Designing a minibinder against a Halogeometricum cupin

Target, a cupin from Halogeometricum: MSHTKANYRDGDEKADGMYFLREELAAEKLGLTVVEADPDWTGMEHDHADEDHEEVYYLVEGAATLHVDDESVDLEPGDAVRVSPDASRKLENGSEESRLVVAGAP

Starting binder: SKSHFNFGLNLKDANEDTLKYVFQQAVAYLQEKKGLSAAEAKKKAASFVFYYYYIANNGKVSDAEARKALKAMGADEEQIKKLIRSAREDMR

Modelled complex:
Amino acid sequence: MSHTKANYRDGDEKADGMYFLREELAAEKLGLTVVEADPDWTGMEHDHADEDHEEVYYLVEGAATLHVDDESVDLEPGDAVRVSPDASRKLENGSEESRLVVAGAP
Amino acid sequence: SKSHFNFGLNLKDANEDTLKYVFQQAVAYLQEKKGLSAAEAKKKAASFVFYYYYIANNGKVSDAEARKALKAMGADEEQIKKLIRSAREDMR
């Protein structure tokens, strides 16, 4: 088939507020994740050095902070941040609901 | 804590006792804050805590380790197989 369509709202919430679309889209070369972050939601600190993925964090609505190594990047709707594979990253939401999209490749 | 599903504990290299503790706290949270039944809360809690454990370890979790972790959280064989497969695909 030349395309596959999925809506993240129809998928399973595998982790709190996290909806992974790679499997539903049968994506082979990139990952796509939607994060619906409640107030005070935080993700886990991690990296992708072994996968050698770059990732882009895109804020759709709300406000969040992306911690990358020893730095903090405040996000507003429309902001995008590329994170290199070996950098440690941790997403932190604020006092309001936020929605983000995270894309990773390869 | 900042994450409702690690309760301030480091899930990187967490042992079975740590995973059991976090799981039980997550079950209580889901019942109290989200109004889930005990059965629904246990199923979601196992998924949430396992994914956080898997992510915190940068996806470096063998099938044997993943199975042991999920059994410690009360997951049945169907759920164990499903979650191991999906976590590998989602982190690939």

All structures and binding effects described here were computed, and none of the binders was made or tested.

1. The first mutant carried Y51->Q in helix 2 of the binder, where the tyrosine lay against K14, A15 and F20 of the target. It was predicted to bind much worse, and the starting design remained the current lead. No reliable bound arrangement emerged. Glutamine probably could not replace the broad ring that covered these largely nonpolar surfaces.

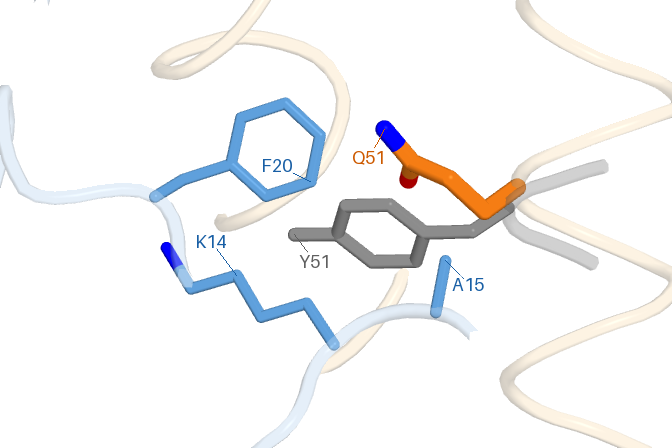
The Y51->Q edit beside target K14, A15 and F20, with the old side chain in gray, the new one in orange and target residues in blue. Throughout, dashed lines are the polar contacts of just the one model drawn; the text follows the consensus of the predictions, so the two can differ.

2. This mutant combined F5->M, S86->N and R92->G. Binder F5 rested on target D16, S86 grazed K14 and E23, and the terminal R92 touched R22, sharing its positive charge but hydrogen-bonding to it through the backbone. Computed binding fell sharply. M5 still met target D16, N86 hydrogen-bonded to D12, and the G92 backbone bonded to H46. Binder Y51 lost target K14, which may have outweighed the new bonds.

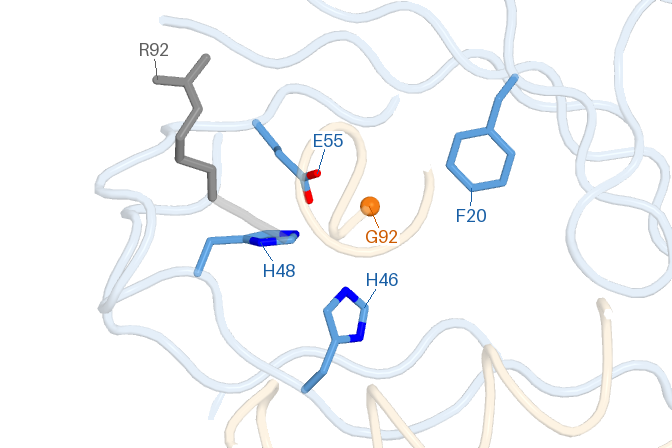
R92->G near target F20, H46, H48 and E55, with the old binder laid onto the new pose.

3. The edits were E16->P in helix 1, and S86->Q and E89->I in helix 4. Binder E16 had no lasting contact, S86 skimmed target K14 and E23, and the E89 backbone hydrogen-bonded to R22. The mutant came out ahead in the prediction and became the current lead. P16 and Q86 added little contact, while I89 kept the backbone bond and leaned against target R22 and E23. Replacing an acid near E23 with a nonpolar group plausibly helped, though that edit was not tried alone.

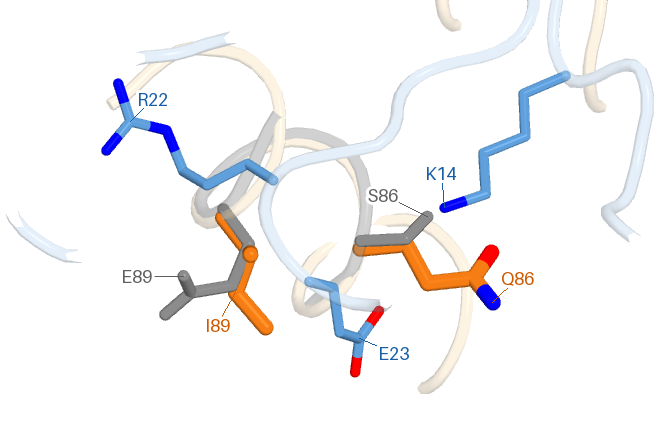
E89->I and S86->Q alongside target K14, R22 and E23.

4. Next came F48->H, I55->M and M91->F. Binder F48 spanned target E13 through D16, I55 touched M18, M44 and H46, and M91 met F20. This mutant was predicted to bind worse. Binder H48 bonded to the target's E13 backbone but left D16, M55 let go of H46, and F91 stayed on F20. The reduced coverage by helix 2 may explain the decline.

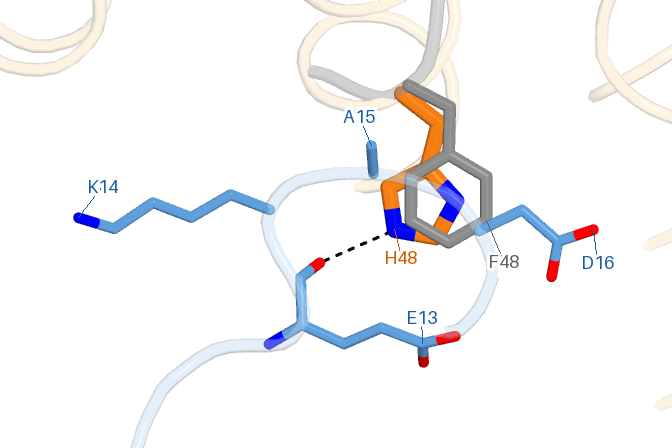
F48->H against target E13, K14, A15 and D16.

5. The single edit A56->N changed a helix 2 alanine that touched target M44. Computed binding went up, and the current lead took on N56. Its amide hydrogen-bonded to the backbone of target E45, a bond that alanine's methyl group could not make and the likely source of the gain. Elsewhere, binder M91 picked up target H48, and I89 lost its backbone bond to R22.

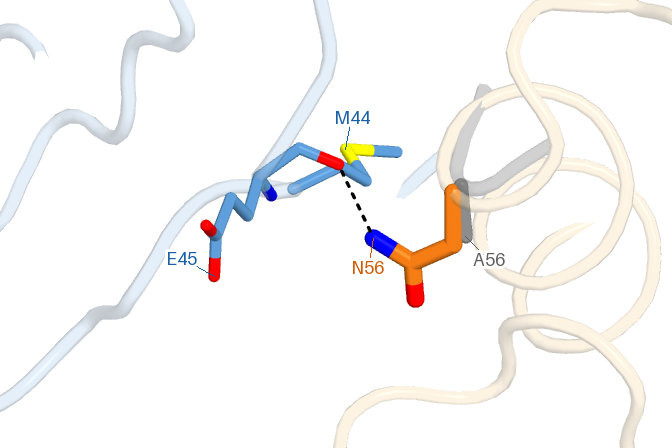
A56->N next to target M44 and E45.

6. Helix 2 received F48->Y, Y52->I and I55->P. Binder F48 covered target E13 through D16, Y52 bonded to the T42 backbone and touched M44, and I55 sat against M44 and H46. The mutant finished far behind in the prediction. Y48 lost target E13 and I52 made no stable contact, although P55 kept its neighbors. Binder K44 and N58 also lost their partners. Proline lacks the backbone NH that a helix needs, so it may have distorted this stretch.

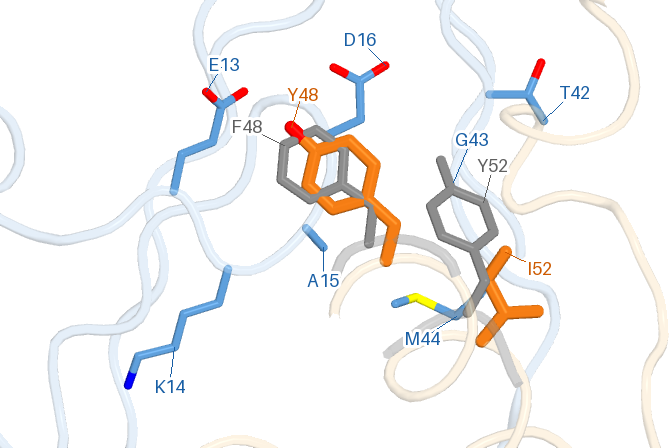
F48->Y and Y52->I with target E13 to D16 and T42 to M44.

7. The edit I55->M was made alone, at a binder position touching target M44 and H46. Computed binding was essentially unchanged, and the current lead kept isoleucine. Methionine met the same residues, suggesting that either nonpolar side chain could fill this space.

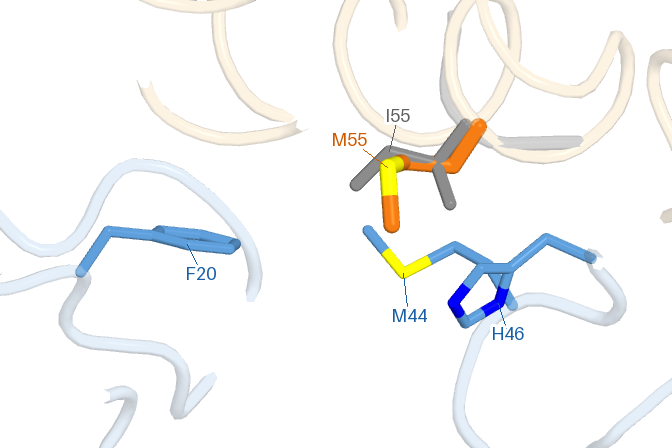
I55->M near target F20, M44 and H46.

8. The edit Y52->F removed the hydroxyl from a binder tyrosine that hydrogen-bonded to the backbone of target T42 and rested on M44. The mutant was predicted to bind far worse. It had no dependable pose on the target, perhaps because this version of the binder relied on that bond to hold its place.

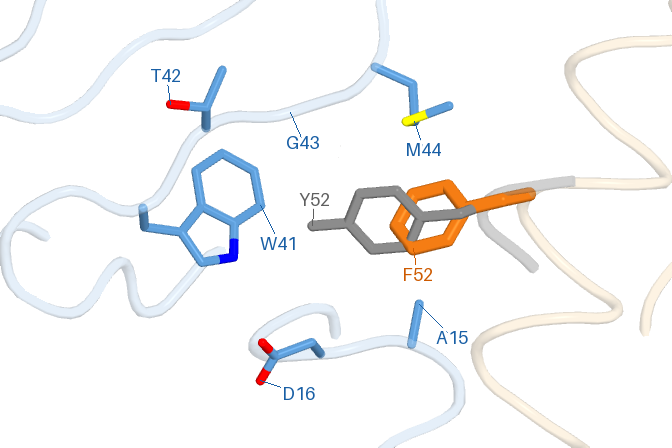
Y52->F among target A15, D16 and W41 to M44.

9. This mutant joined K33->R with Y52->F and I55->M. Binder K33, in helix 1, had no regular partner, Y52 engaged target T42 and M44, and I55 touched M44 and H46. Computed binding rose, and all three edits passed into the current lead. R33 stayed clear of the target, F52 lay along target T42, G43 and M44, and M55 kept the isoleucine's contacts. The binder's N-terminal loop also settled in, with the N6 and G8 backbones bonding to target T42 and F7 meeting D40. These bonds may have made up for the missing hydroxyl, although the contacts did not reveal why this took the combination.

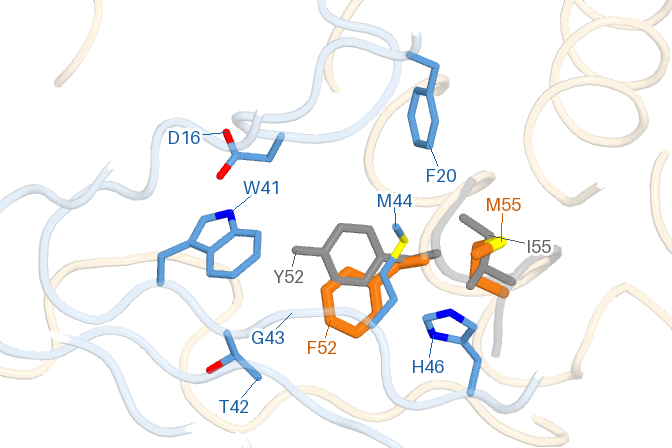
Y52->F and I55->M with target D16, F20, W41 to M44 and H46.

10. The edits were N6->K, F48->W and K82->P. Binder N6 touched target W41 and hydrogen-bonded with T42, F48 covered E13 through D16, and K82 only brushed D12. Computed binding dropped steeply, and no credible complex was found. Lost bonds from the loop, crowding by tryptophan or a proline in helix 4 could each have been responsible.

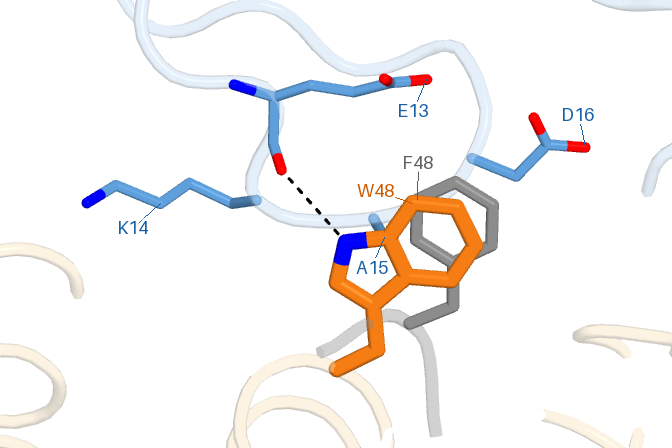
F48->W beside target E13, K14, A15 and D16.

11. Here S47->N and Y51->Q accompanied R85->D. Binder S47 bonded to the backbone of target K14, Y51 covered K14, A15 and F20, and R85 formed a salt bridge with E23. The prediction put this mutant far behind. N47 merely grazed target K14, Q51 kept only A15, and D85 made no lasting contact. Losing the ring probably hurt, as in mutant 1, and an acid could not replace arginine as a partner for glutamate.

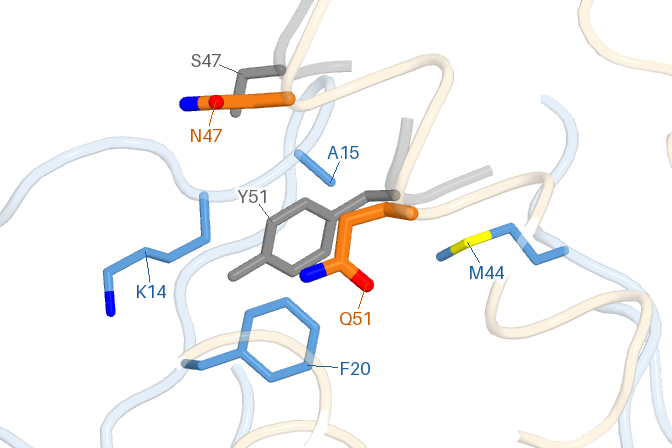
Y51->Q and S47->N near target K14, A15, F20 and M44.

12. This mutant carried F7->I, Y51->K and N58->P. Binder F7 touched target D40, Y51 lay over K14, A15 and F20, and N58, just beyond helix 2, met H46 and hydrogen-bonded to D47. It was predicted to bind much worse, with no trustworthy pose. Lysine would have put a positive charge near target K14, and proline could not donate asparagine's hydrogen bonds, but neither effect was isolated.

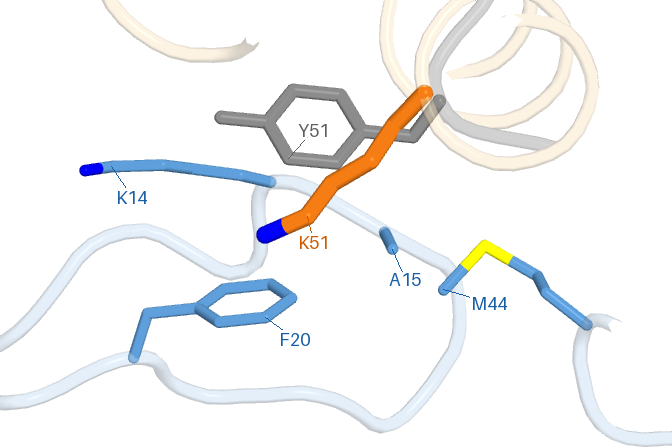
Y51->K near target K14, A15, F20 and M44, with the mutant laid onto the earlier design's pose.

13. The edits N10->G, F48->H and N58->G were combined. Binder N10 hydrogen-bonded to target E45, F48 spanned E13 through D16, and N58 held H46 and D47. Computed binding went down sharply. G10 lost contact, G58 only skimmed target D50 and E51, and H48 stayed in the old ring's site, bonding to the K14 backbone. Binder N6 also lost its backbone bond to target T42. The glycines likely both removed polar anchors and loosened their loops.

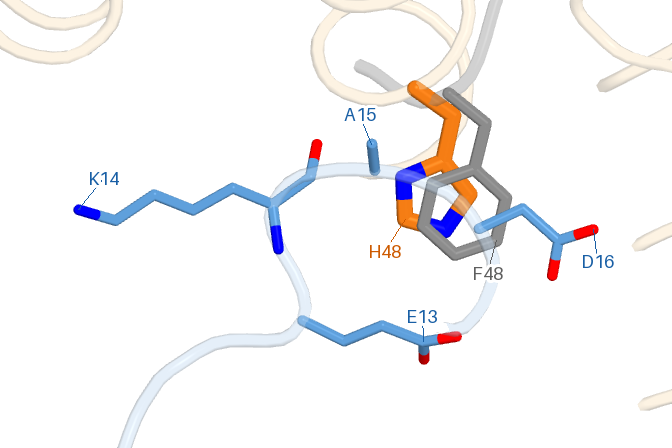
F48->H over target E13, K14, A15 and D16.

14. Next were L9->Y, Y29->W and S47->K. Binder L9 lightly touched target T42, Y29 hydrogen-bonded to D38, and S47 bonded to the K14 backbone. This mutant came out far behind in the prediction. Y9 found no partner, W29 met target D16, and K47 formed a salt bridge with D12 and bonded to the E13 backbone. Those gains apparently did not offset the binder loop's lost backbone bonds to target T42 and contact with D40.

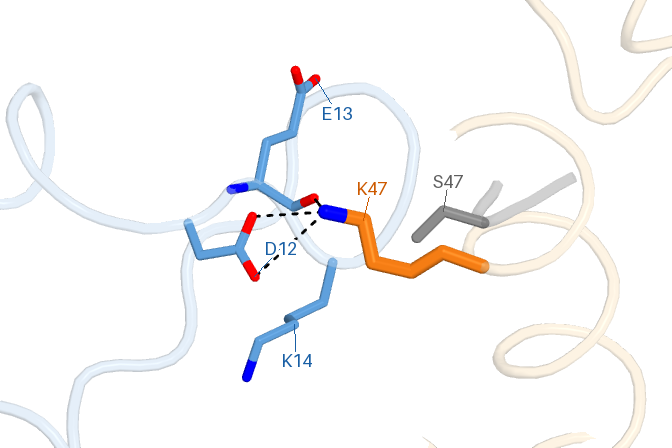
S47->K beside target D12, E13 and K14.

15. The binder's N-terminal loop received H4->R, F5->L and F7->W. H4 hydrogen-bonded to target D16 and touched D40 and W41, while F5 rested on D16 and F7 on D40. A large fall in computed binding followed. None of the new side chains held the target, and binder N6 lost W41 and its bonds to T42. The loop seemed to need a particular fit, since even arginine found no partner among the nearby acids.

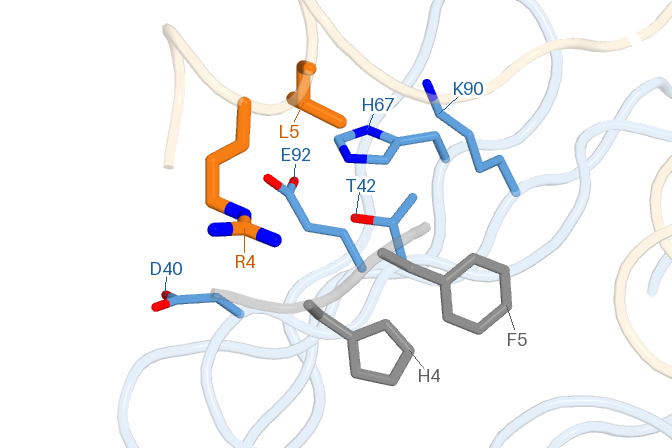
H4->R and F5->L with target D40, T42, H67, K90 and E92, the old binder laid onto the new pose.

16. This mutant combined S47->Q, F48->H and N58->S. Binder S47 bonded to the target's K14 backbone, F48 covered E13 through D16, and N58 engaged H46 and D47. It was predicted to bind far worse. Q47 and H48 both bonded to the target's E13 backbone, but H48 gave up K14 and D16, and S58 kept D47 without H46. With binder N6 also loosening from target T42, the new bonds probably could not repay the lost contact.

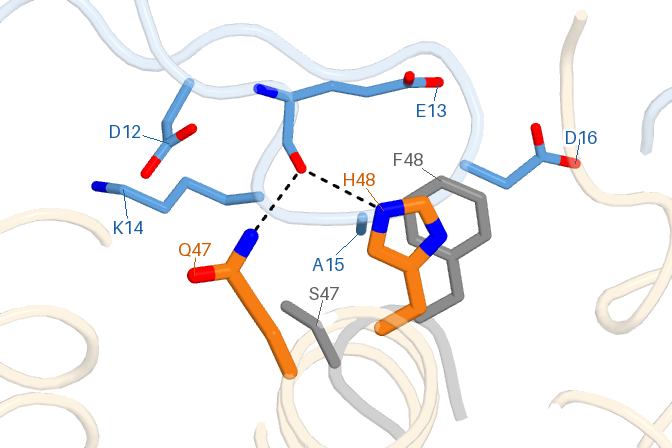
F48->H and S47->Q along target D12 to D16.

17. The edits were Y51->V, Q86->R and M91->E. Binder Y51 covered target K14, A15 and F20, Q86 touched K14, and M91 touched H48. The mutant trailed by a wide margin in the prediction. V51 reached only target A15. R86 formed a salt bridge with target D12 but sat near the positive K14, while E91 lay against the negative E51. Both the smaller side chain at 51 and the like charges may have contributed.

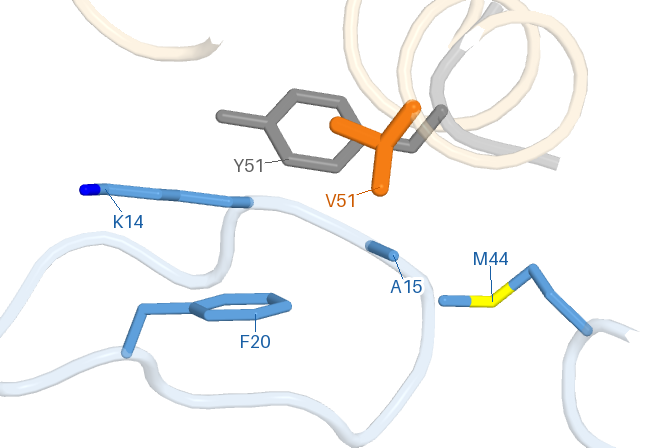
Y51->V near target K14, A15, F20 and M44.

18. This mutant carried S1->D, N56->S and R92->M. Binder S1 had no consistent contact, N56 bonded to the backbone of target E45, and R92 lay near the similarly charged R22. Computed binding went far down. The binder shifted, with M92 nestling against target M18, F20 and V35 and its backbone bonding to H46, H48 and E55. D1 stayed free, S56 only grazed target M44, and binder H4 and N6 lost their bonds to D16 and T42. The tail's new seat may have come at the expense of those anchors.

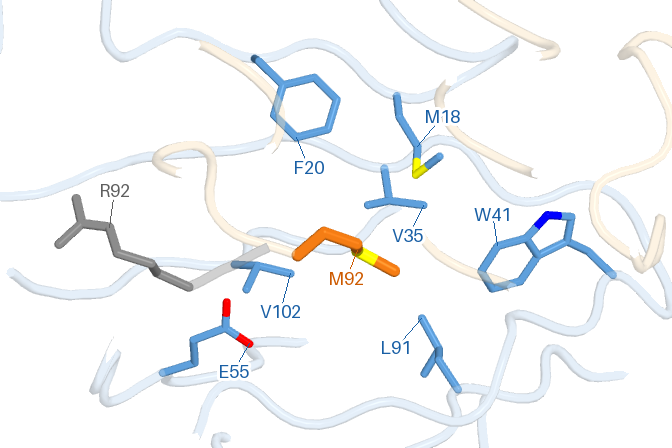
R92->M with target M18, F20, V35, W41, E55, L91 and V102, the old binder laid onto the new pose.

The best design was mutant 9, which carried E16->P, K33->R, Y52->F, I55->M, A56->N, S86->Q and E89->I. It was predicted to bind much better than the starting design, with a confidently modelled interface.

Final binder: SKSHFNFGLNLKDANPDTLKYVFQQAVAYLQERKGLSAAEAKKKAASFVFYFYYMNNNGKVSDAEARKALKAMGADEEQIKKLIRQARIDMR

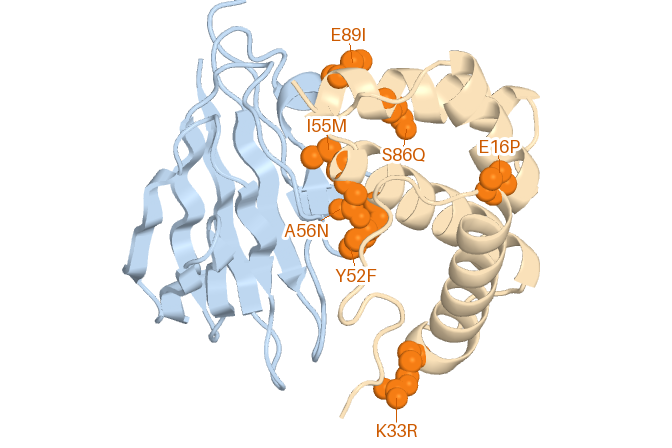
The final complex, with the target in pale blue, the binder in pale orange and side chains that differ from the start as orange spheres.

The predictions favored a binder whose helix 2 laid aromatic rings across the target: F48 over E13 through D16, and Y51 over K14, A15 and F20. Binder position 55 accepted isoleucine or methionine against target M44 and H46. Phenylalanine at binder position 52 was favored only alongside R33 and M55, when the N-terminal loop also bonded to target T42.

Around this core, the predictions favored small polar side chains reaching the target's backbone: binder S47 to K14, N56 to E45 and N58 to D47. The best design also placed binder H4 through G8 against target D16 and D40 through T42, and a nonpolar I89 against E23. Its salt bridges paired binder K34, K44, K60, R85 and D90 with target D38, E13, D50, E23 and K14, respectively.

In the predictions, the changes to avoid were removing the ring at binder position 51, replacing F48, S47 or N58, disturbing the N-terminal loop, and putting proline into helix 2 or 4. Most of these came only in combinations, so their individual costs remained uncertain. New salt bridges or contacts at the binder's tail did not rescue computed binding when established anchors were lost.